Interviewer: What is the target?

Designer: It is a HigA family addiction module antidote protein from Lactobacillaceae. The site is largely helical, with acidic and basic side chains around exposed hydrophobic patches.

Interviewer: The target sequence is: MRKIPTTKIGEVLTDEFMKPLGISEDSLATKLNIPTDKVKSILQDNLVITPDLSARLGRLFGVSRNYFLKLQEDIIRRKTTDQL

The starting binder is an antibody Fv: VH: EVQLVQSGAEVKKPGESLKISCKGSGYRIMFQWVGWVRQMPGKGLEWMGVIAPFDSNIRYSPSFQGQVTISADKSISTAYLQWSSLKASDTAMYYCARELFFNQDGQRISFIYVWGKGTTVTVSS VL: QSVLTQPPSASGTPGQRVTISCSGSSSKFGDDDFYWYQQLPGTAPKLFIYRDNERPSGVPDRFSGSKSGTSASLAISGLRSEDEADYYCAAWDDSLEEEVFGTGTKVTVL

The predicted pose of the binder on its target:
Amino acid sequence: MRKIPTTKIGEVLTDEFMKPLGISEDSLATKLNIPTDKVKSILQDNLVITPDLSARLGRLFGVSRNYFLKLQEDIIRRKTTDQL
Amino acid sequence: EVQLVQSGAEVKKPGESLKISCKGSGYRIMFQWVGWVRQMPGKGLEWMGVIAPFDSNIRYSPSFQGQVTISADKSISTAYLQWSSLKASDTAMYYCARELFFNQDGQRISFIYVWGKGTTVTVSS
Amino acid sequence: QSVLTQPPSASGTPGQRVTISCSGSSSKFGDDDFYWYQQLPGTAPKLFIYRDNERPSGVPDRFSGSKSGTSASLAISGLRSEDEADYYCAAWDDSLEEEVFGTGTKVTVL
């Protein structure tokens, strides 16, 4: 039976943005001007994406300023659908 | 490990519509930029545009604005390139591609990371 | 202006060094990184050089890239018959917000 993998923001950031560009956690922290521990929390899905963080990530990765906010919302919506 | 599977070759007549597809392996391709590149027979590469399927953000080359429609259906991990009325000059190979963007200190980094194998489109009377 | 110009062809014998230039307007490409793609006959292009001088995994180290101002260069040292292909440079045009490919260079191995 079909199983749709659970999508996590940390996995998307790591696998679809950082790895192809060769960007480490420390490098991302520097480029976002935030502590490395905060980056680790984001990548572990232990931090809610704020509008400011989404705007910074969007500017950095060339996507819209609301991209990561919409991704977060979509993940919540998909979890609700899967649980039905 | 990302693979882009493009739809099969097309033989069409001028004035017909056409929609060709590019399906990513796995759902995550829809979180990336999917680009389209034209190569006319014996000619070079021409960037047509790019879509971020997740938020429907689309950018067209000025040369292709209004000439084609780029779209996506993220529920099936598929991007599309579409013509409403084909011309003989649309005869070409069309590649889809995963494109990466990164902005560092005011410098834009943009390149195509993964290429599909292409879809041949032939438009003749 | 929105053109990256390459020589239409370049050639060498096996073992030689072949260099391909790529030049564009300083007003449009002065700060951009340059990328290089190899297209073997009948196949899709493949990324060979990114960010001016970096190679993806699997690209031989005899391929190297460099940049000086708005000019980029691809060098193939120790030329081999399998290097016979079309080579395209590329860069982003910020003003038009589009990727621009170079005019292409056919490398022939004599």
């Amino acid at each position: 039976m079909r199983k749709i993998p659970t999508t996590k923001i940390g996995e998307v950031l790591t696998d679809e943005f950082m790895k192809p560009l060769g960007i480490s956690e420390d490098s991302l922290a520097t480029k976002l001007n935030i502590p490395t521990d905060k980056v680790k929390s984001i990548l572990q899905d232990n931090l809610v994406i704020t509008p400011d963080l989404s705007a910074r990530l969007g500017r950095l990765f060339g996507v819209s300023r609301n991209y990561f906010l919409k991704l977060q919302e979509d993940i919540i919506r998909r979890k609700t659908t899967d649980q039905l | 490990e990302v693979q882009l599977v493009q739809s099969g070759a097309e033989v069409k007549k001028p004035g017909e519509s056409l929609k060709i597809s590019c399906k990513g392996s796995g759902y995550r391709i829809m979180f990336q930029w999917v680009g389209w590149v034209r190569q006319m027979p014996g000619k070079g590469l021409e960037w047509m545009g790019v879509i971020a399927p997740f938020d429907s953000n689309i950018r067209y080359s000025p040369s292709f604005q209004g000439q084609v429609t780029i779209s996506a259906d993220k529920s099936i991990s598929t991007a599309y390139l579409q013509w409403s009325s084909l011309k003989a000059s649309d005869t070409a190979m069309y590649y889809c591609a995963r494109e990466l963007f990164f902005n560092q200190d005011g410098q834009r980094i943009s390149f195509i990371y993964v290429w599909g194998k292409g879809t041949t489109v032939t438009v003749s009377s | 202006q929105s053109v990256l110009t390459q020589p239409p062809s370049a050639s060498g014998t096996p073992g030689q060094r072949v260099t391909i230039s790529c030049s564009g307007s300083s007003s449009k490409f002065g700060d951009d990184d340059f990328y290089w793609y190899q297209q073997l006959p009948g196949t899709a292009p493949k990324l060979f050089i990114y960010r001016d001088n970096e190679r993806p995994s699997g690209v031989p180290d005899r391929f190297s890239g460099s940049k000086s101002g708005t000019s980029a260069s691809l060098a193939i040292s120790g030329l081999r018959s399998e290097d016979e292909a079309d080579y395209y440079c590329a860069a982003w045009d910020d003003s038009l917000e589009e990727e621009v490919f170079g005019t292409g260079t056919k490398v022939t191995v004599l």

How should I read the results?

Designer: All structures are computed, and each effect reflects how favorably a prediction rates the interface, not a measurement. Each trial is compared with the incumbent, the best design so far. Binder residues are marked HC or LC for heavy or light chain, numbered sequentially along each.

Interviewer: Does Y to G at HC position 113 improve affinity?

Designer: No, predicted affinity is steady, so the incumbent stays. HC Y113, in CDR-H3, rests against target P20, while glycine makes no lasting contact. That packing seems dispensable.

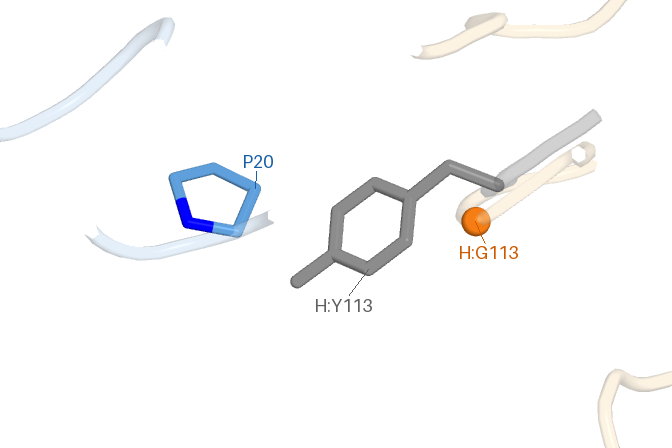
Y to G at HC position 113 near target P20, with the old side chain gray, the new residue orange and the target blue. Throughout, dashed lines are the polar contacts of just the one model drawn; the text follows the consensus of the predictions, so the two can differ.

Interviewer: Any binding benefit from R to K at HC position 28?

Designer: No predicted benefit, no harm, and it isn't kept. In CDR-H1, arginine forms a salt bridge with target D15 and lies against E16. Lysine bridges to both, though HC R98 loses a hydrogen bond to the target's E16 backbone. Either positive side chain appears to suit this acidic patch.

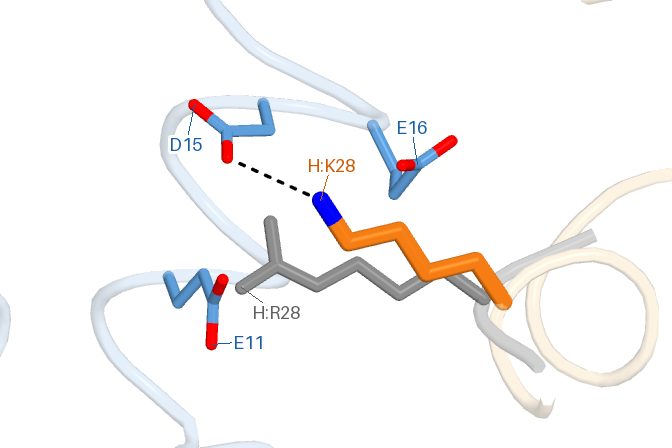
R to K at HC position 28, with target E11, D15 and E16.

Interviewer: Would I regret ordering Y to F at HC position 27 together with F to Y at HC position 111?

Designer: Not really; predicted binding is unchanged, and the incumbent stands. Without its hydroxyl, HC residue 27 in CDR-H1 trades a hydrogen bond and packing with target R78 for packing against I4, P5 and T7. HC residue 111 in CDR-H3 meets target L21 with either ring.

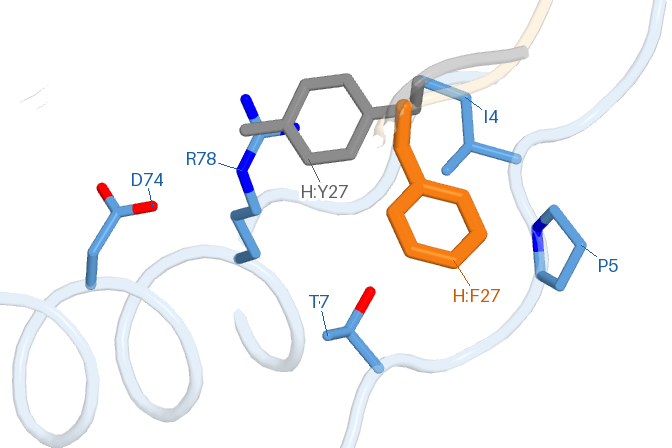
Y to F at HC position 27, with target I4, P5, T7 and R78.

Interviewer: After F to I at HC position 111, does the binder bind more or less avidly?

Designer: Apparently neither in the prediction, so it isn't adopted. Isoleucine covers target L21 as phenylalanine does, with some contacts reshuffled elsewhere. This spot seems not to require an aromatic ring.

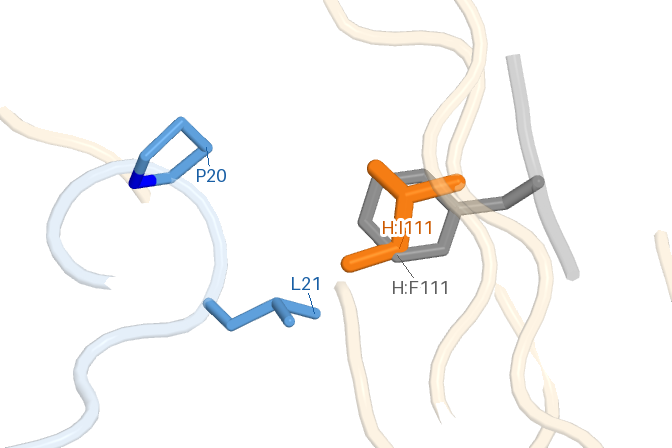
F to I at HC position 111, beside target P20 and L21.

Interviewer: Your verdict on W to M at HC position 33: help, hindrance or neither?

Designer: A predicted help, and it becomes the incumbent. The CDR-H1 tryptophan hydrogen-bonds to the backbone of target G62, whereas methionine only grazes F61 and G62. HC N103 also loses a hydrogen bond to the target's R59 backbone. The contacts don't explain the gain.

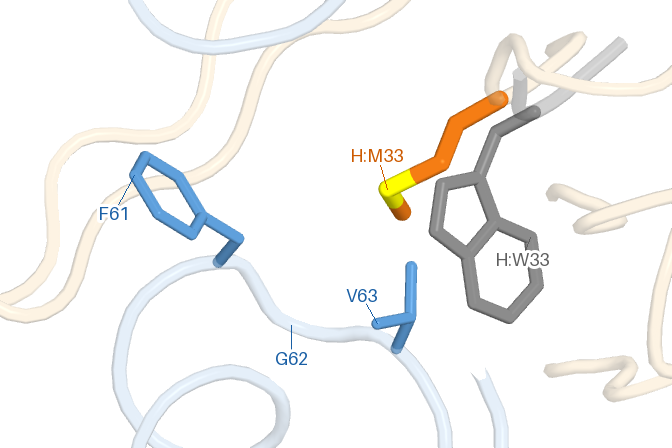
W to M at HC position 33, with target F61, G62 and V63.

Interviewer: What happens with Q to D at HC position 104 plus E to R at LC position 99?

Designer: Predicted binding improves, and both mutations carry forward. In CDR-H3, a glutamine that only brushes target K31 becomes an aspartate forming a salt bridge with it. LC residue 99, in CDR-L3, makes no sustained target contact either way. The bridge is a plausible cause, but this trial cannot separate the mutations.

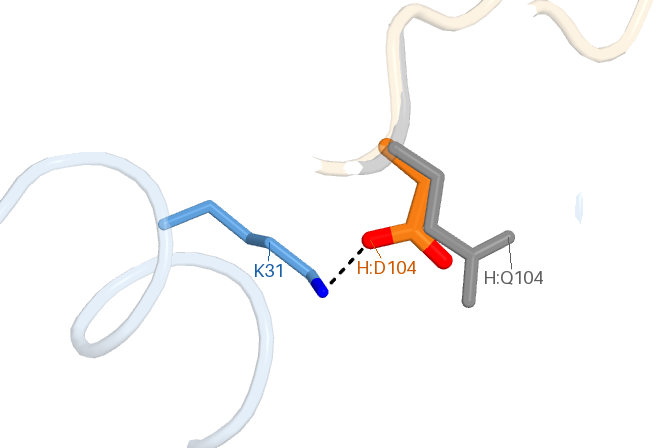
Q to D at HC position 104, facing target K31.

Interviewer: Does going back, D to Q at HC position 104, improve affinity?

Designer: No, predicted affinity drops, so aspartate stays. Glutamine lies against target K31 without the charge pairing, and HC R28 loses its bridge to target D15. Since LC R99 is still present, this isolates a contribution from the aspartate, probably through its negative charge.

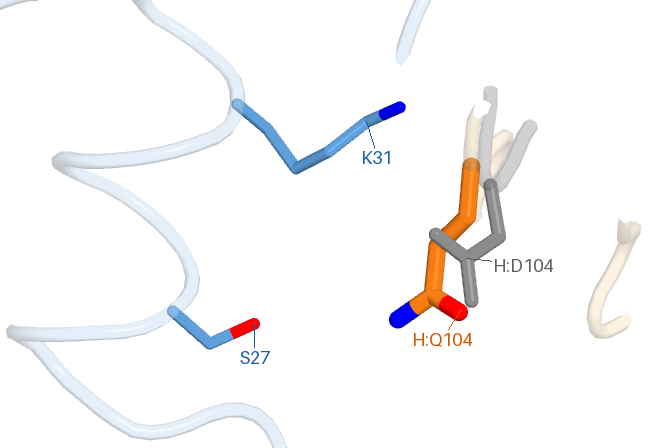
D to Q at HC position 104, with target S27 and K31.

Interviewer: Any benefit from M to W at HC position 33?

Designer: No benefit or harm is predicted, and methionine remains. Tryptophan regains its hydrogen bond to the target's G62 backbone, while contacts around target E16 rearrange. Methionine's earlier advantage doesn't recur, so it may depend on the surrounding sequence.

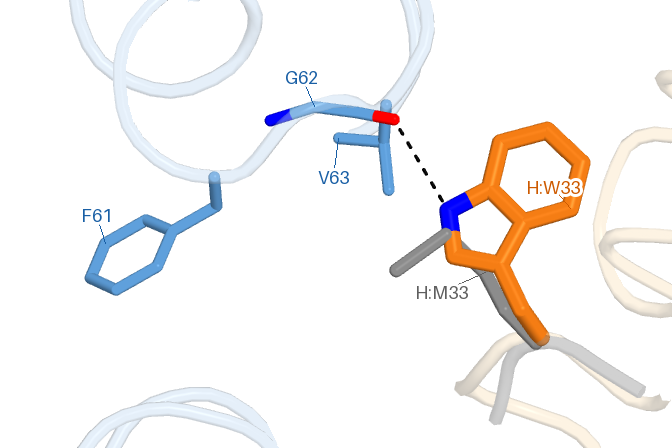
M to W at HC position 33, with target F61, G62 and V63.

Interviewer: Is F to R at HC position 31 something I'd regret?

Designer: Probably; predicted binding gets far worse, and it is discarded. This CDR-H1 phenylalanine nestles against target T7, V12 and L71, with a backbone hydrogen bond to Y67. Arginine keeps those contacts and adds a hydrogen bond to target T7, though HC R28 loses its bridge to target D15. I infer that placing a charge against this largely nonpolar patch costs more than a hydrogen bond repays.

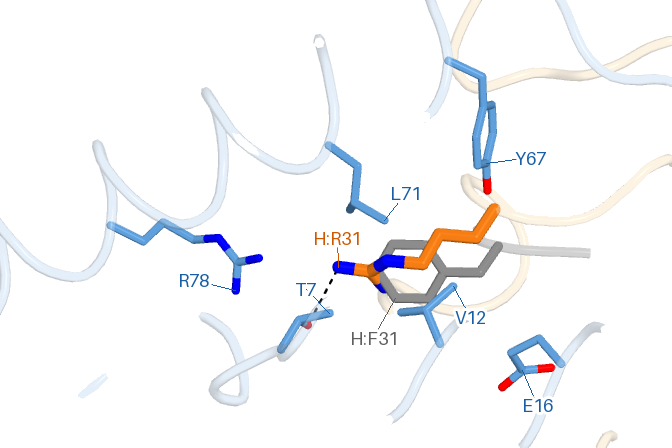
F to R at HC position 31, among target T7, V12, Y67 and L71.

Interviewer: With F to Y at HC position 31 and F to D at HC position 101, is binding more or less avid?

Designer: Less avid, the prediction suggests, so neither is kept. Tyrosine preserves the phenylalanine's contacts and adds a hydrogen bond to target R78. HC residue 101, in CDR-H3, only skims target L21, L60, F61 and G62 before and after. Either added polar group might be unwelcome near hydrophobic surface, but I can't apportion the loss.

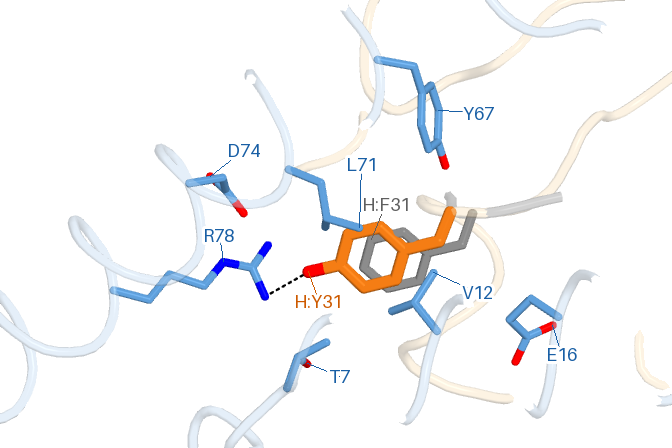
F to Y at HC position 31, with target T7, V12, Y67, L71 and R78.

Interviewer: And your verdict on F to Y at HC position 31 paired with F to W at HC position 102?

Designer: A predicted hindrance; the incumbent holds. Tyrosine again keeps the original contacts, now without the bond to target R78. HC F102, in CDR-H3, sits against target L21, I23, K31, L60 and F61, and tryptophan also reaches L28. More contact need not mean a better fit. Tyrosine features in both losing pairs, but neither isolates it.

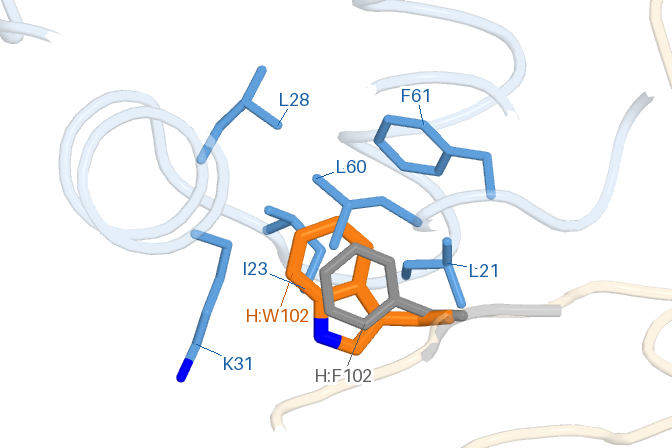
F to W at HC position 102, with target L21, I23, L28, K31, L60 and F61.

Interviewer: What happens when the binder carries F to I at HC position 102?

Designer: Predicted binding deteriorates, so phenylalanine stays. Isoleucine retains the other neighbors but no longer reaches target F61. The smaller, branched side chain probably fills this hydrophobic patch less well and forfeits contact between aromatic rings.

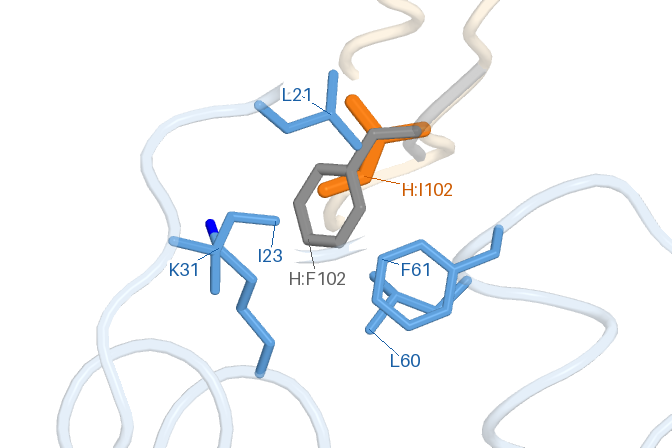
F to I at HC position 102, with target L21, I23, K31, L60 and F61.

Interviewer: Does F to W at HC position 101 raise affinity?

Designer: No, computed affinity falls, and the incumbent is unchanged. Both rings make only glancing contact with target L21, L60, F61 and G62, which leaves the loss unexplained. This position might help shape the loop.

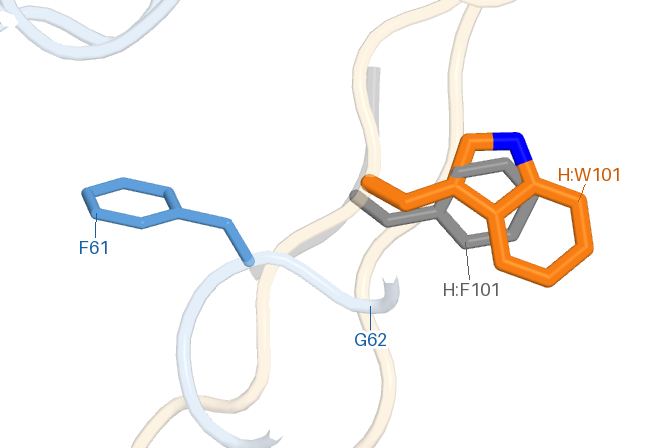
F to W at HC position 101, near target F61 and G62.

Interviewer: Any benefit from R to T at HC position 28?

Designer: None. It's a predicted liability and is dropped. The incumbent's arginine forms salt bridges with target D15 and E16, while threonine has no stable target contact. Given that lysine is tolerated, this position seems to need reach and positive charge.

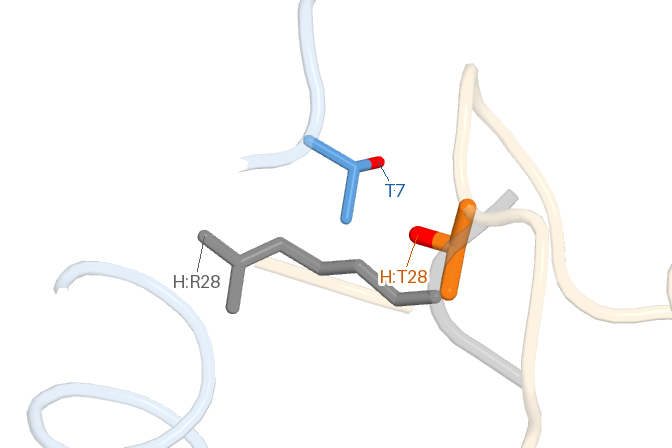
R to T at HC position 28 near target T7, with the old binder laid onto the new pose.

Interviewer: Would I regret A to I at HC position 52?

Designer: No, it improves predicted binding and becomes the incumbent. The CDR-H2 alanine makes no consistent target contact, but isoleucine reaches target V63 and Y67. Nearby, HC D55 gains packing against target S64 and Y67 and a hydrogen bond to the S64 backbone. The larger hydrophobic side chain likely fills a gap and settles the loop.

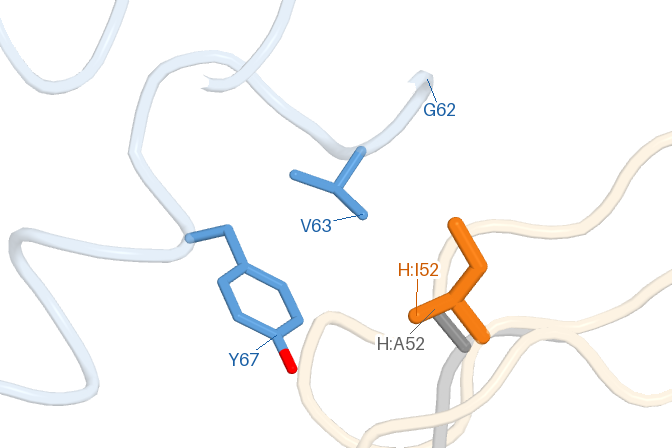
A to I at HC position 52, with target G62, V63 and Y67.

Interviewer: After L to A at HC position 100, is binding more or less avid?

Designer: More avid, by the prediction, and the mutation is kept. The CDR-H3 leucine contacts target P20 and L21, while alanine meets only L21. Less bulk may let the loop sit more comfortably, though the contacts alone don't account for the gain.

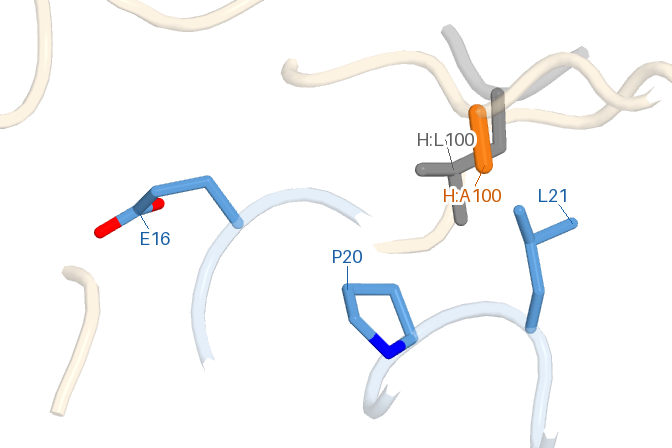
L to A at HC position 100, with target E16, P20 and L21.

Interviewer: Which design is best overall?

Designer: That one, carrying HC M33, I52, A100 and D104 with LC R99. It is predicted to bind far better than the start, and its modelled interface is confident.

Its sequence is: VH: EVQLVQSGAEVKKPGESLKISCKGSGYRIMFQMVGWVRQMPGKGLEWMGVIIPFDSNIRYSPSFQGQVTISADKSISTAYLQWSSLKASDTAMYYCAREAFFNDDGQRISFIYVWGKGTTVTVSS VL: QSVLTQPPSASGTPGQRVTISCSGSSSKFGDDDFYWYQQLPGTAPKLFIYRDNERPSGVPDRFSGSKSGTSASLAISGLRSEDEADYYCAAWDDSLEERVFGTGTKVTVL

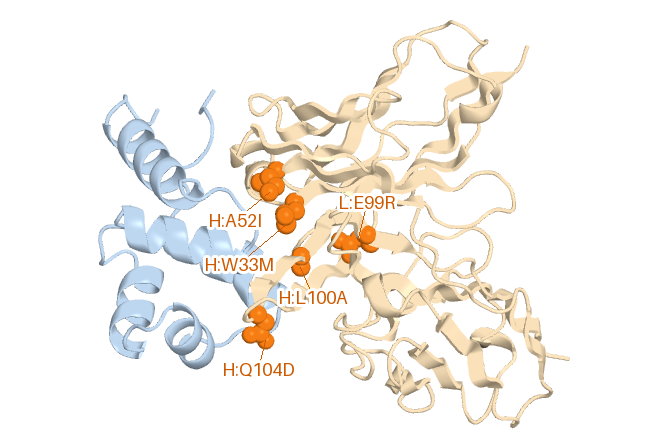
The whole final complex, with the target pale blue, the binder pale orange and side chains that differ from the start as orange spheres.

Interviewer: So what does this target want from a binder?

Designer: The predictions favor heavy-chain hydrophobic contacts flanked by complementary charges. That means phenylalanine at HC 31 against target V12 and L71, phenylalanine at HC 102 against target L21, L60 and F61, and isoleucine at HC 52 against target V63 and Y67. HC 28 suits a long, positive side chain for target D15 and E16, and HC 104 an aspartate for target K31. Alanine is preferred to leucine at HC 100, while HC 111 and 113 look more forgiving. HC F54 and R98 also contact the target but are untested.

Above all, the predictions argue against arginine at HC 31. They also disfavor threonine at HC 28, tryptophan at HC 101, isoleucine at HC 102 and giving up the negative charge at HC 104.